# A nanobody against a Chryseobacterium immunity-domain protein

The target is a Chryseobacterium protein annotated as containing an Immunity MXAN-0049 domain; the sequence shown may be just one domain of it.

Target sequence: MTYLIENNINMIKFFEITYSVDEKISGCESQINNFFEKSNLTKQVIDLYQDNMKNTFIDDQIINLHNFSMDKKSKLTDILSSDYLKLDGFFISKKLREIIEKTIVYKFKILDTTLYKKGEKIVNYFFFNVINTDNIDYKKSSFRVDASLVNWRDGGREIEINNEEELFSKAWEVIMDDPTMKILPKKAILKEYVDIIKFANSSSIYCSEHLKKKIEEEKLTGVVFEETDIEFYLDQ

Starting nanobody: QVQLVETGGGLVQPGGSLRLSCTASGFFFPIHVMTWYRQAPGKQRELVAVISSNGDKTNYTDSVRGRFTISRDNTKNMVYLQMNSLKPEDTAVYYCNVNGRKSWGQGTQVTVSS

Folding the sequences together gives this model.
């Protein structure tokens, strides 16, 4: 990885990585749209979501992500849309898993999952769970409250965040005051280089330009990269 | 597809009560923050009440605090708004909404008039 010159500029280019919302690519609005019958996943999904919302590491959980139902019109892409679940991670193909396993990710899990389409089991898909614990230098980073969902005002006020626990607690205060608001970094100072990162209390996942290029070389489908206003830097 | 169906509106005298219901489908309801908004003619849509995914936290706009109560039933995918001590300024179309998404239902009209 090549950084900018010694004028204390260690900027790293990142993109938001997500699934496609183009129905020509996915076949439908949400490829994973329900639970397969007789599933206990409802409690397990709630527990997984609340652990992430409380910034709790989940490697000691016996929660499995089985018995999901895909839309009958869905196409099999390398990231599957799952708007109905809002988990911190992606349902990914075996091919994408193999690319990710060769990258630098601070904390993650690859979890077995069971998907069904028209009653048939769909194999070789996994849940990639990204966990952000302590790779952010909060005191050197800056944060803002943004009202992106109401189109009222972009680039809201700056907010002081000193650590991950404070980010989580203040994010809850913001949501309970106005659920269209969220806390996002303005400048994110990373302690160590990573190819994939997320922030506490956000489902958005960001990947390095390096990983983006590796994915593009493989000609995967259903993987979308979007520009972000967040400036990423590596700590010196 | 997110679908939100609001019911329970009507005409009521000042000081009266109404209970609004919202039936939600097309998403995994139990993990989402739910809200009530209202919109009076010629005004912007305004937040009324917020409830956390498991219901343990609620918040209200100042003008309804103490008079309105938001609640939810995650087994039925429903959100409720109990409105007591209604005032003419509460007259509006009321909408429920999921976690800041832009999908809206038709709403339910509440009219407070003598």
């Amino acid at each position: 990885m090549t950084y900018l010159i010694e004028n204390n500029i260690n900027m790293i280019k990142f993109f938001e990585i997500t699934y496609s919302v183009d129905e020509k690519i996915s076949g439908c609005e949400s490829q994973i749209n329900n639970f397969f019958e007789k599933s206990n996943l409802t409690k397990q999904v709630i527990d997984l979501y609340q652990d992430n919302m409380k910034n709790t590491f989940i490697d000691d959980q016996i929660i499995n992500l089985h018995n999901f139902s895909m839309d009958k019109k869905s196409k099999l892409t390398d990231i599957l849309s799952s708007d109905y679940l809002k988990l911190d991670g992606f349902f990914i193909s075996k091919k994408l898993r193999e690319i990710i396993e060769k990258t630098i990710v601070y904390k993650f899990k690859i979890l077995d999952t069971t998907l069904y389409k028209k009653g048939e089991k769909i194999v070789n898909y996994f849940f990639f769970n990204v966990i952000n614990t302590d790779n952010i230098d909060y005191k050197k980073s800056s944060f803002r409250v943004d009202a992106s969902l109401v189109n009222w005002r972009d680039g809201g006020r700056e907010i002081e965040i000193n650590n991950e626990e404070e980010l989580f607690s203040k994010a809850w205060e913001v949501i309970m005051d106005d659920p269209t608001m969220k806390i996002l970094p303005k400048k994110a100072i990373l302690k160590e280089y990573v190819d994939i990162i997320k922030f506490a209390n956000s489902s958005s996942i960001y990947c390095s330009e390096h990983l983006k290029k590796k994915i593009e070389e493989e000609k995967l489908t259903g993987v979308v990269f979007e520009e972000t206003d967040i400036e990423f830097y590596l700590d010196q | 597809q997110v679908q939100l169906v609001e019911t329970g509106g009507g005409l009521v005298q000042p000081g009266g009560s109404l209970r609004l219901s919202c039936t939600a489908s097309g998403f995994f309801f139990p993990i989402h923050v739910m809200t009530w908004y209202r919109q009076a003619p010629g005004k912007q849509r305004e937040l009324v009440a917020v409830i956390s995914s498991n219901g343990d936290k609620t918040n209200y706009t100042d003008s309804v605090r103490g008079r309105f109560t938001i609640s939810r039933d995650n087994t039925k995918n429903m959100v409720y708004l109990q409105m007591n001590s209604l005032k003419p300024e509460d007259t509006a179309v009321y909408y429920c909404n999921v976690n800041g998404r832009k999908s809206w239902g038709q709403g339910t009209q509440v009219t407070v008039s003598s």

The site includes a helix bearing target Val45, Ile46, Tyr49 and Gln50, with Phe35 and the Tyr84–Lys86 loop nearby. Another helix presents Trp172, Ile175 and Met176, then leads into a loop at Pro179.

All structures and binding effects described here are computed predictions, not measurements. Each trial alters the parent, meaning the best design so far. Substitutions are always in the nanobody, whose binding loops are CDR1, CDR2 and CDR3. Numbering is sequential along each chain and follows no antibody scheme.

## The three loops and the two helices

Trial 1 is N59H + N99H + G100H. Asn59 in CDR2 rests against target Met176 and hydrogen-bonds to its backbone. In CDR3, Asn99 grazes target Pro179, while Gly100 has no steady partner. Benchmarked against the parent, the variant ranks far lower for predicted binding. No reliable complex emerges, so crowding by the imidazole rings is only a possibility.

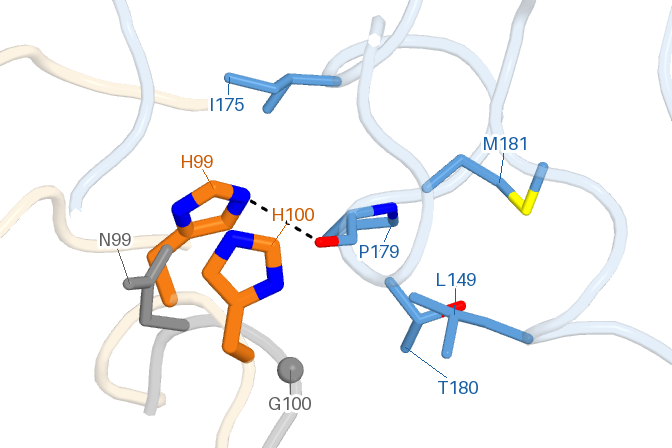
N99H and G100H near target Leu149, Pro179 and Thr180, with old side chains in gray, new ones in orange and target residues in blue. Only one of the repeated predictions is pictured each time, with dashes for its possible hydrogen bonds; the text goes by what most predictions agree on, which may be fewer bonds.

Trial 2 is I31D + V50F. Ile31 in CDR1 touches target Ile46, Tyr49 and Lys86, and Val50 in CDR2 touches target Met176 and Pro179. With these substitutions, predicted binding appears greatly diminished. The placement is uncertain, but burying a carboxylate could be costly, as could fitting a ring into valine's space.

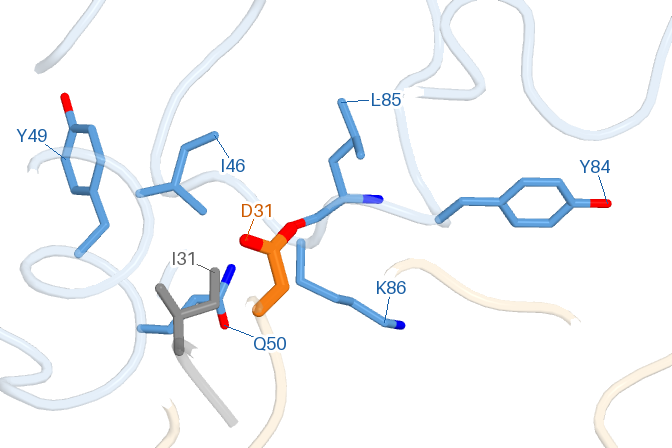
I31D beside target Ile46, Tyr49 and Lys86.

Trial 3 is N54Y + K57R + N99Q. In CDR2, Asn54 brushes target Gln50 and Lys57 lies on target Met176; Asn99 only skims target Pro179. The variant's predicted affinity is higher, and it becomes the parent.

Tyr54 now lies against target Ile46 and Gln50 and hydrogen-bonds to Asp47. Arg57 spans target Trp172 and Met176, and Gln99 meets target Pro179 and bonds to its backbone. Longer reach plausibly helps, though no substitution is isolated. Meanwhile, binder Phe28 loses target Ile46, and binder Arg101 loses a hydrogen bond to the backbone of target Asp83.

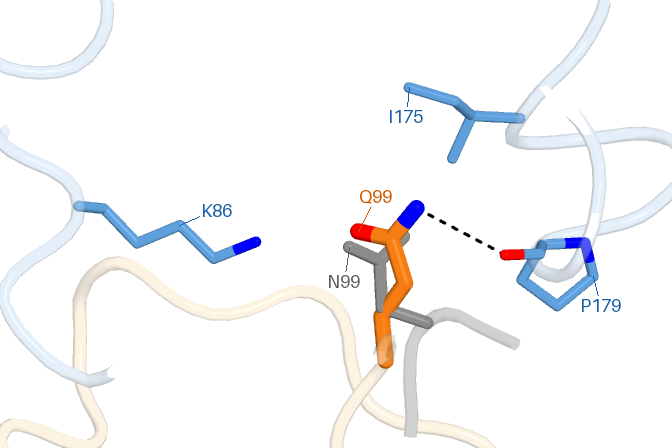
N99Q with target Lys86, Ile175 and Pro179.

## The Phe35 pocket and the Ile46 helix

Trial 4 is F28M + Y54A + N59D. Phe28 in CDR1 nestles among target Phe35, Leu41 and Val45, Tyr54 covers target Ile46 and Gln50, and Asn59 bonds to the target's Met176 backbone. Against the parent, predicted binding ranks far lower. There is no dependable model, but both rings are gone, and aspartate cannot donate a side-chain hydrogen bond as asparagine can.

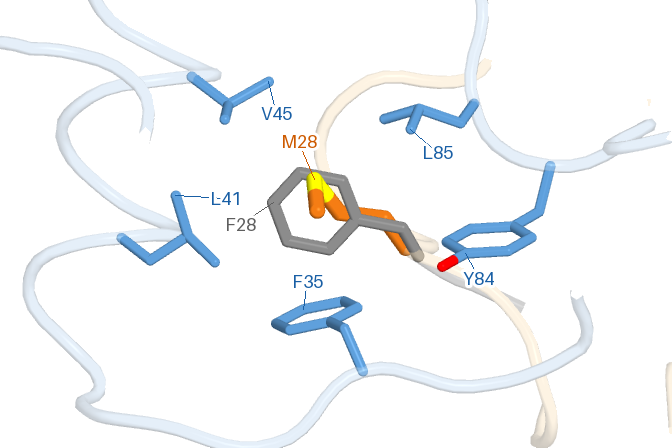
F28M among target Phe35, Leu41, Val45 and Tyr84.

Trial 5 is F28W + K102I. Phe28 occupies the same pocket, while Lys102 in CDR3 touches target Leu149 and hydrogen-bonds to its backbone. With this pair, modelled binding appears diminished. Trp28 keeps target Leu41 and Val45 but trades Phe35 for Phe36, and Ile102 retains the contact without the bond. Binder Ile31 also loses target Tyr49 and Leu85, suggesting that the larger ring displaces CDR1.

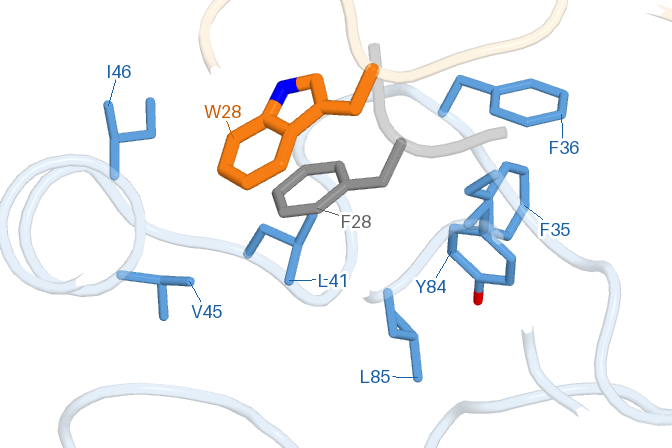
F28W with target Phe35, Phe36, Leu41 and Val45.

Trial 6 is Y54F + G100D. Tyr54 touches target Ile46 and Gln50 and bonds to Asp47; Gly100 grazes target Leu149. Expected affinity is lower than the parent's. Phe54 keeps only Ile46, and Asp100 gains no firm partner. Elsewhere, binder Arg101 reaches target Thr180 and binder Phe27 leaves target Tyr84. The missing hydroxyl may matter, but so may replacing a flexible glycine with an acid.

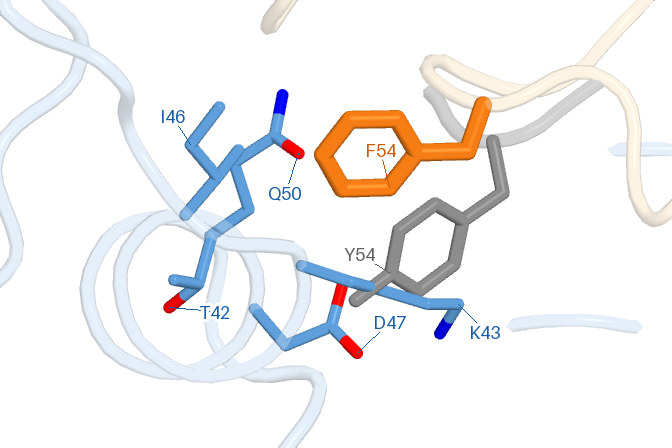
Y54F beside target Ile46, Asp47 and Gln50.

Trial 7 is F28Y + P30Y + R101V. Phe28 fills its nonpolar pocket, Pro30 in CDR1 rests on target Ile46, and Arg101 in CDR3 forms a salt bridge with target Glu29. Compared with the parent, the variant ranks far lower in predicted binding. Its position is unresolved; a buried hydroxyl at 28 or a looser CDR1 could be responsible.

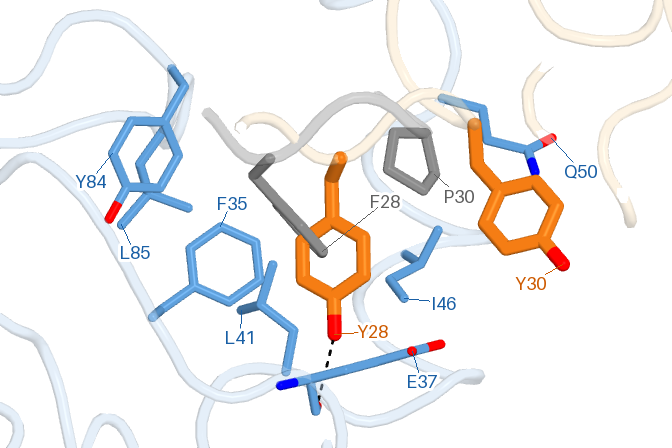
F28Y and P30Y near target Phe35, Leu41, Ile46 and Tyr84.

Trial 8 is F27T + V50M + S53Y. Phe27 in CDR1 leans on target Tyr84, Val50 meets target Met176 and Pro179, and Ser53 in CDR2 hydrogen-bonds to target Gln50. With these changes, computed binding appears sharply reduced. No convincing complex forms, perhaps because the added bulk in CDR2 holds the surfaces apart.

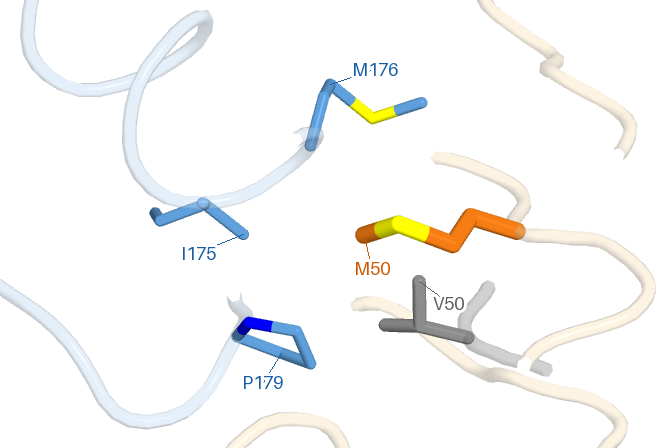
V50M facing target Ile175, Met176 and Pro179.

Trial 9 is P30K + Y54R. Both original rings lie against target Ile46, and Tyr54 also engages Asp47 and Gln50. Predicted affinity is far below the parent's. The model cannot place the binder reliably, but flexible cations may be poor covers for an isoleucine, especially near target Lys43.

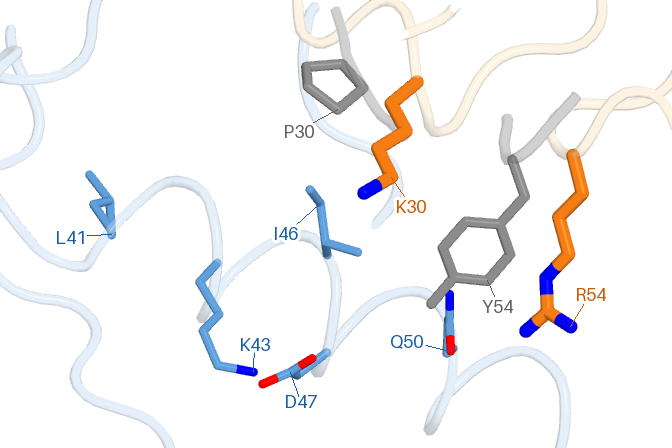
P30K and Y54R around target Lys43, Ile46 and Asp47.

Trial 10 is P30L + Y54S, replacing the same neighbours of target Ile46. Set against the parent, the variant ranks far lower for modelled binding, and its docking is uncertain. Leucine remains nonpolar and serine keeps a hydroxyl, yet they preserve neither proline's backbone restraint nor tyrosine's reach, which may be the cost.

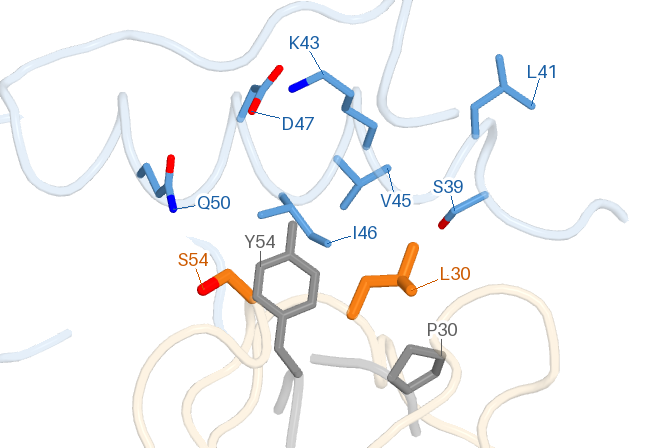
P30L and Y54S around target Ile46, Asp47 and Gln50.

Trial 11 is P30I + N59W + R101I. Pro30 contacts target Ile46, Asn59 bonds to the target's Met176 backbone, and Arg101 pairs with target Glu29. With this combination, predicted binding appears much weaker. No trustworthy structure results, although tryptophan seems unlikely to reproduce a compact amide's hydrogen bond.

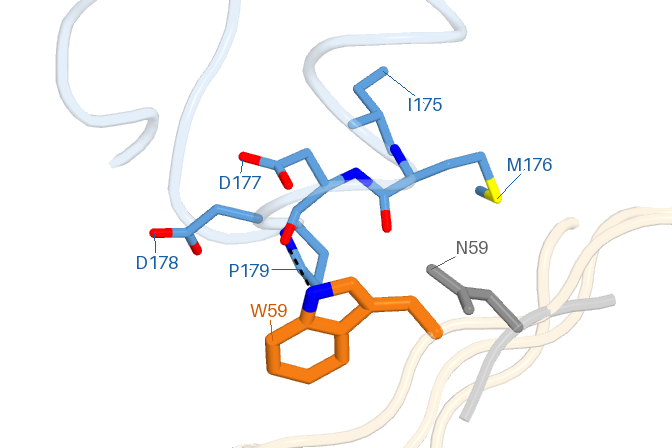
N59W near target Met176, Asp177 and Pro179.

## The Trp172 face and the edges of the site

Trial 12 is P30L + G100R + R101H. Pro30 sits on target Ile46, Gly100 brushes target Leu149, and Arg101 bridges to target Glu29. Computed affinity is far lower than the parent's. Leu30 touches target Thr42 and Ile46, Arg100 reaches target Leu149 and Lys182, and His101 has no steady partner. Binder Ser52 loses target Trp172, and binder Gln99 loses its bond to target Pro179. The new peripheral contacts may come at the expense of central ones.

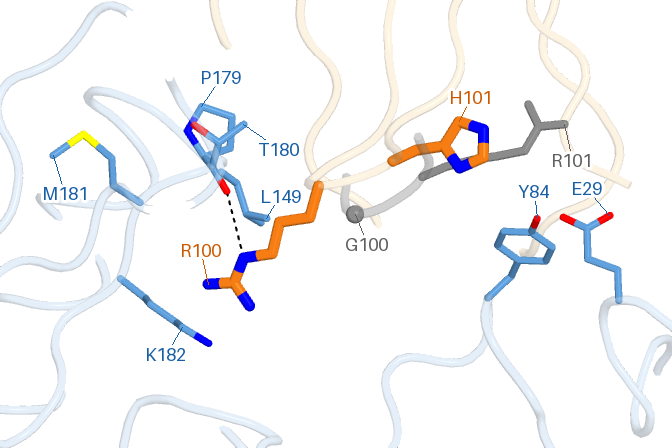
G100R and R101H with target Glu29, Leu149 and Lys182.

Trial 13 is S53P + R101K. Ser53 hydrogen-bonds to target Gln50, and Arg101 makes the salt bridge to target Glu29. Benchmarked against the parent, the variant ranks higher for predicted binding and is carried forward.

Pro53 settles against target Trp172, Lys101 holds no steady contact, and binder His32 leaves target Lys86. Proline suits an aromatic face and may also stiffen CDR2 without adding much bulk, though its effect is not separated from lysine's. The salt bridge appears dispensable, which makes it a weak explanation for the earlier declines involving position 101.

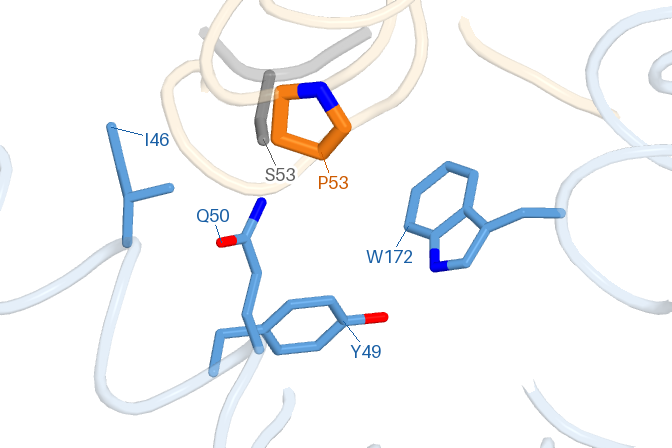
S53P among target Tyr49, Gln50 and Trp172.

Trial 14 is P30A + R57P. Pro30 touches target Ile46, and Arg57 lies across target Trp172 and Met176. With these substitutions, expected binding appears greatly diminished. Ala30 keeps Ile46, Pro57 keeps only Met176, and binder His32 regains target Lys86. These modest changes do not explain so large a decline; altered backbone preferences might.

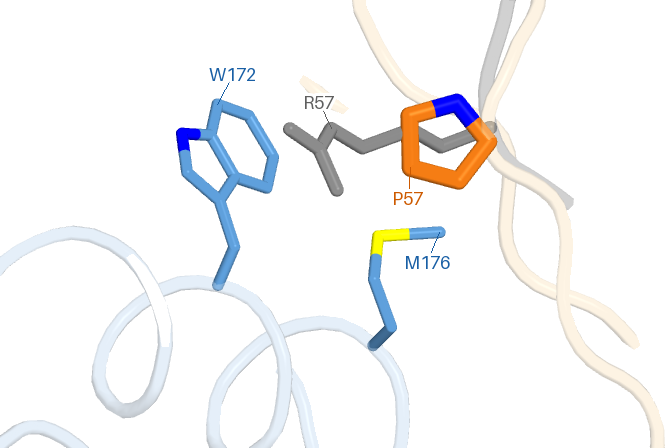
R57P beside target Trp172 and Met176.

Trial 15 is F28L + I51F + G100F. Phe28 now contacts target Phe35, Val45, Tyr84 and Leu85, with a backbone-to-backbone hydrogen bond to Tyr84. Ile51 in CDR2 skims target Met176, and Gly100 skims target Leu149. Predicted affinity is far lower than the parent's, with no clear binding geometry. Leucine may fit the pocket poorly, or the new rings may distort their loops.

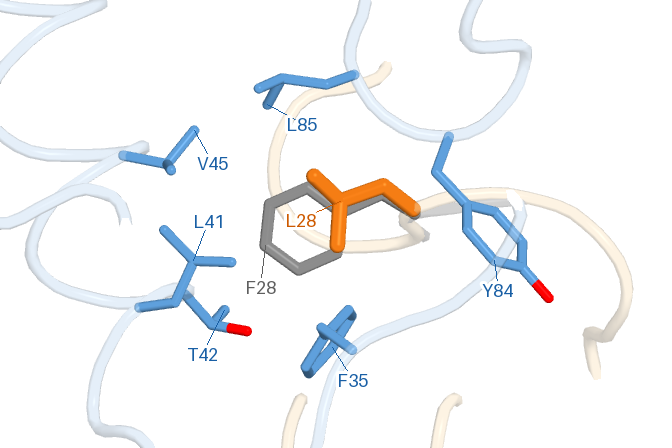
F28L among target Phe35, Val45, Tyr84 and Leu85.

Trial 16 is V33T + G100E. Val33 in CDR1 presses against target Trp172 and Ile175, while Gly100 grazes target Leu149. Against the parent, the variant ranks lower for predicted binding. Glu100 gains a salt bridge with target Lys86, but Thr33 scarcely reaches valine's partners. Exchanging a methyl for a hydroxyl on this nonpolar patch may cost more than the ion pair returns.

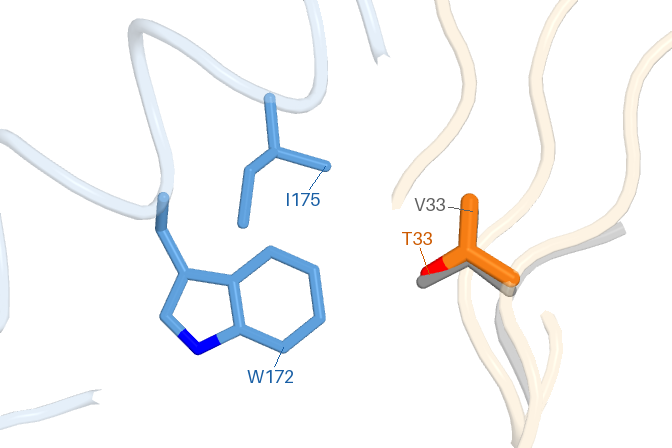
V33T facing target Trp172 and Ile175.

## The interface as a whole

The best design comes from trial 13 and carries S53P + N54Y + K57R + N99Q + R101K. It ranks far above the start for predicted binding, with moderate confidence in its modelled interface.

Final nanobody: QVQLVETGGGLVQPGGSLRLSCTASGFFFPIHVMTWYRQAPGKQRELVAVISPYGDRTNYTDSVRGRFTISRDNTKNMVYLQMNSLKPEDTAVYYCNVQGKKSWGQGTQVTVSS

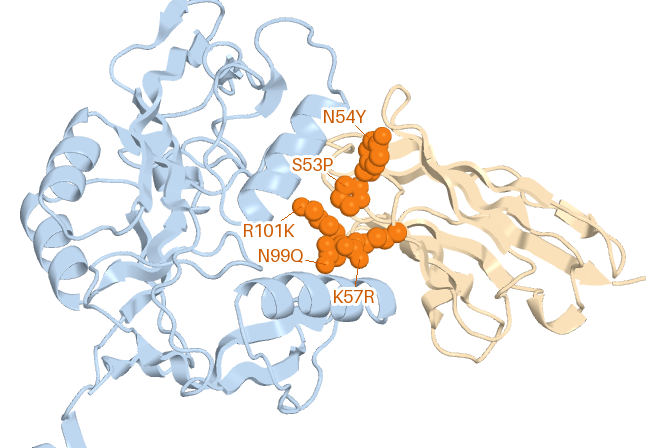
The final complex, with the target in pale blue, the binder in pale orange and side chains that differ from the start as orange spheres.

Because every trial combines substitutions, preferences at single positions remain inferences. On one side of the site, the predictions favor phenylalanine at binder position 28, in the target pocket of Phe35, Val45, Tyr84 and Leu85. They favor Pro30 and Tyr54 against target Ile46, and nonpolar Ile31 against target Tyr49 and Leu85. Tyr54 ends up touching target Lys43 without its earlier bond to Asp47, so its ring is the more consistent feature.

Around target Trp172, Ile175 and Met176, the predictions favor compact side chains at binder Val33, Val50, Ser52 and Pro53, with the long Arg57 alongside. Amides at binder positions 59 and 99 suit the target backbone at Met176 and Pro179, while binder Thr35 and Leu47 add contact with Pro179.

The predictions disfavor combinations that replace binder Phe28, Pro30, Tyr54, Asn59 or Gly100, enlarge Val50, or put polar groups at 31 or 33. Peripheral salt bridges appear to matter less than close nonpolar fit and hydrogen bonds to the target's backbone.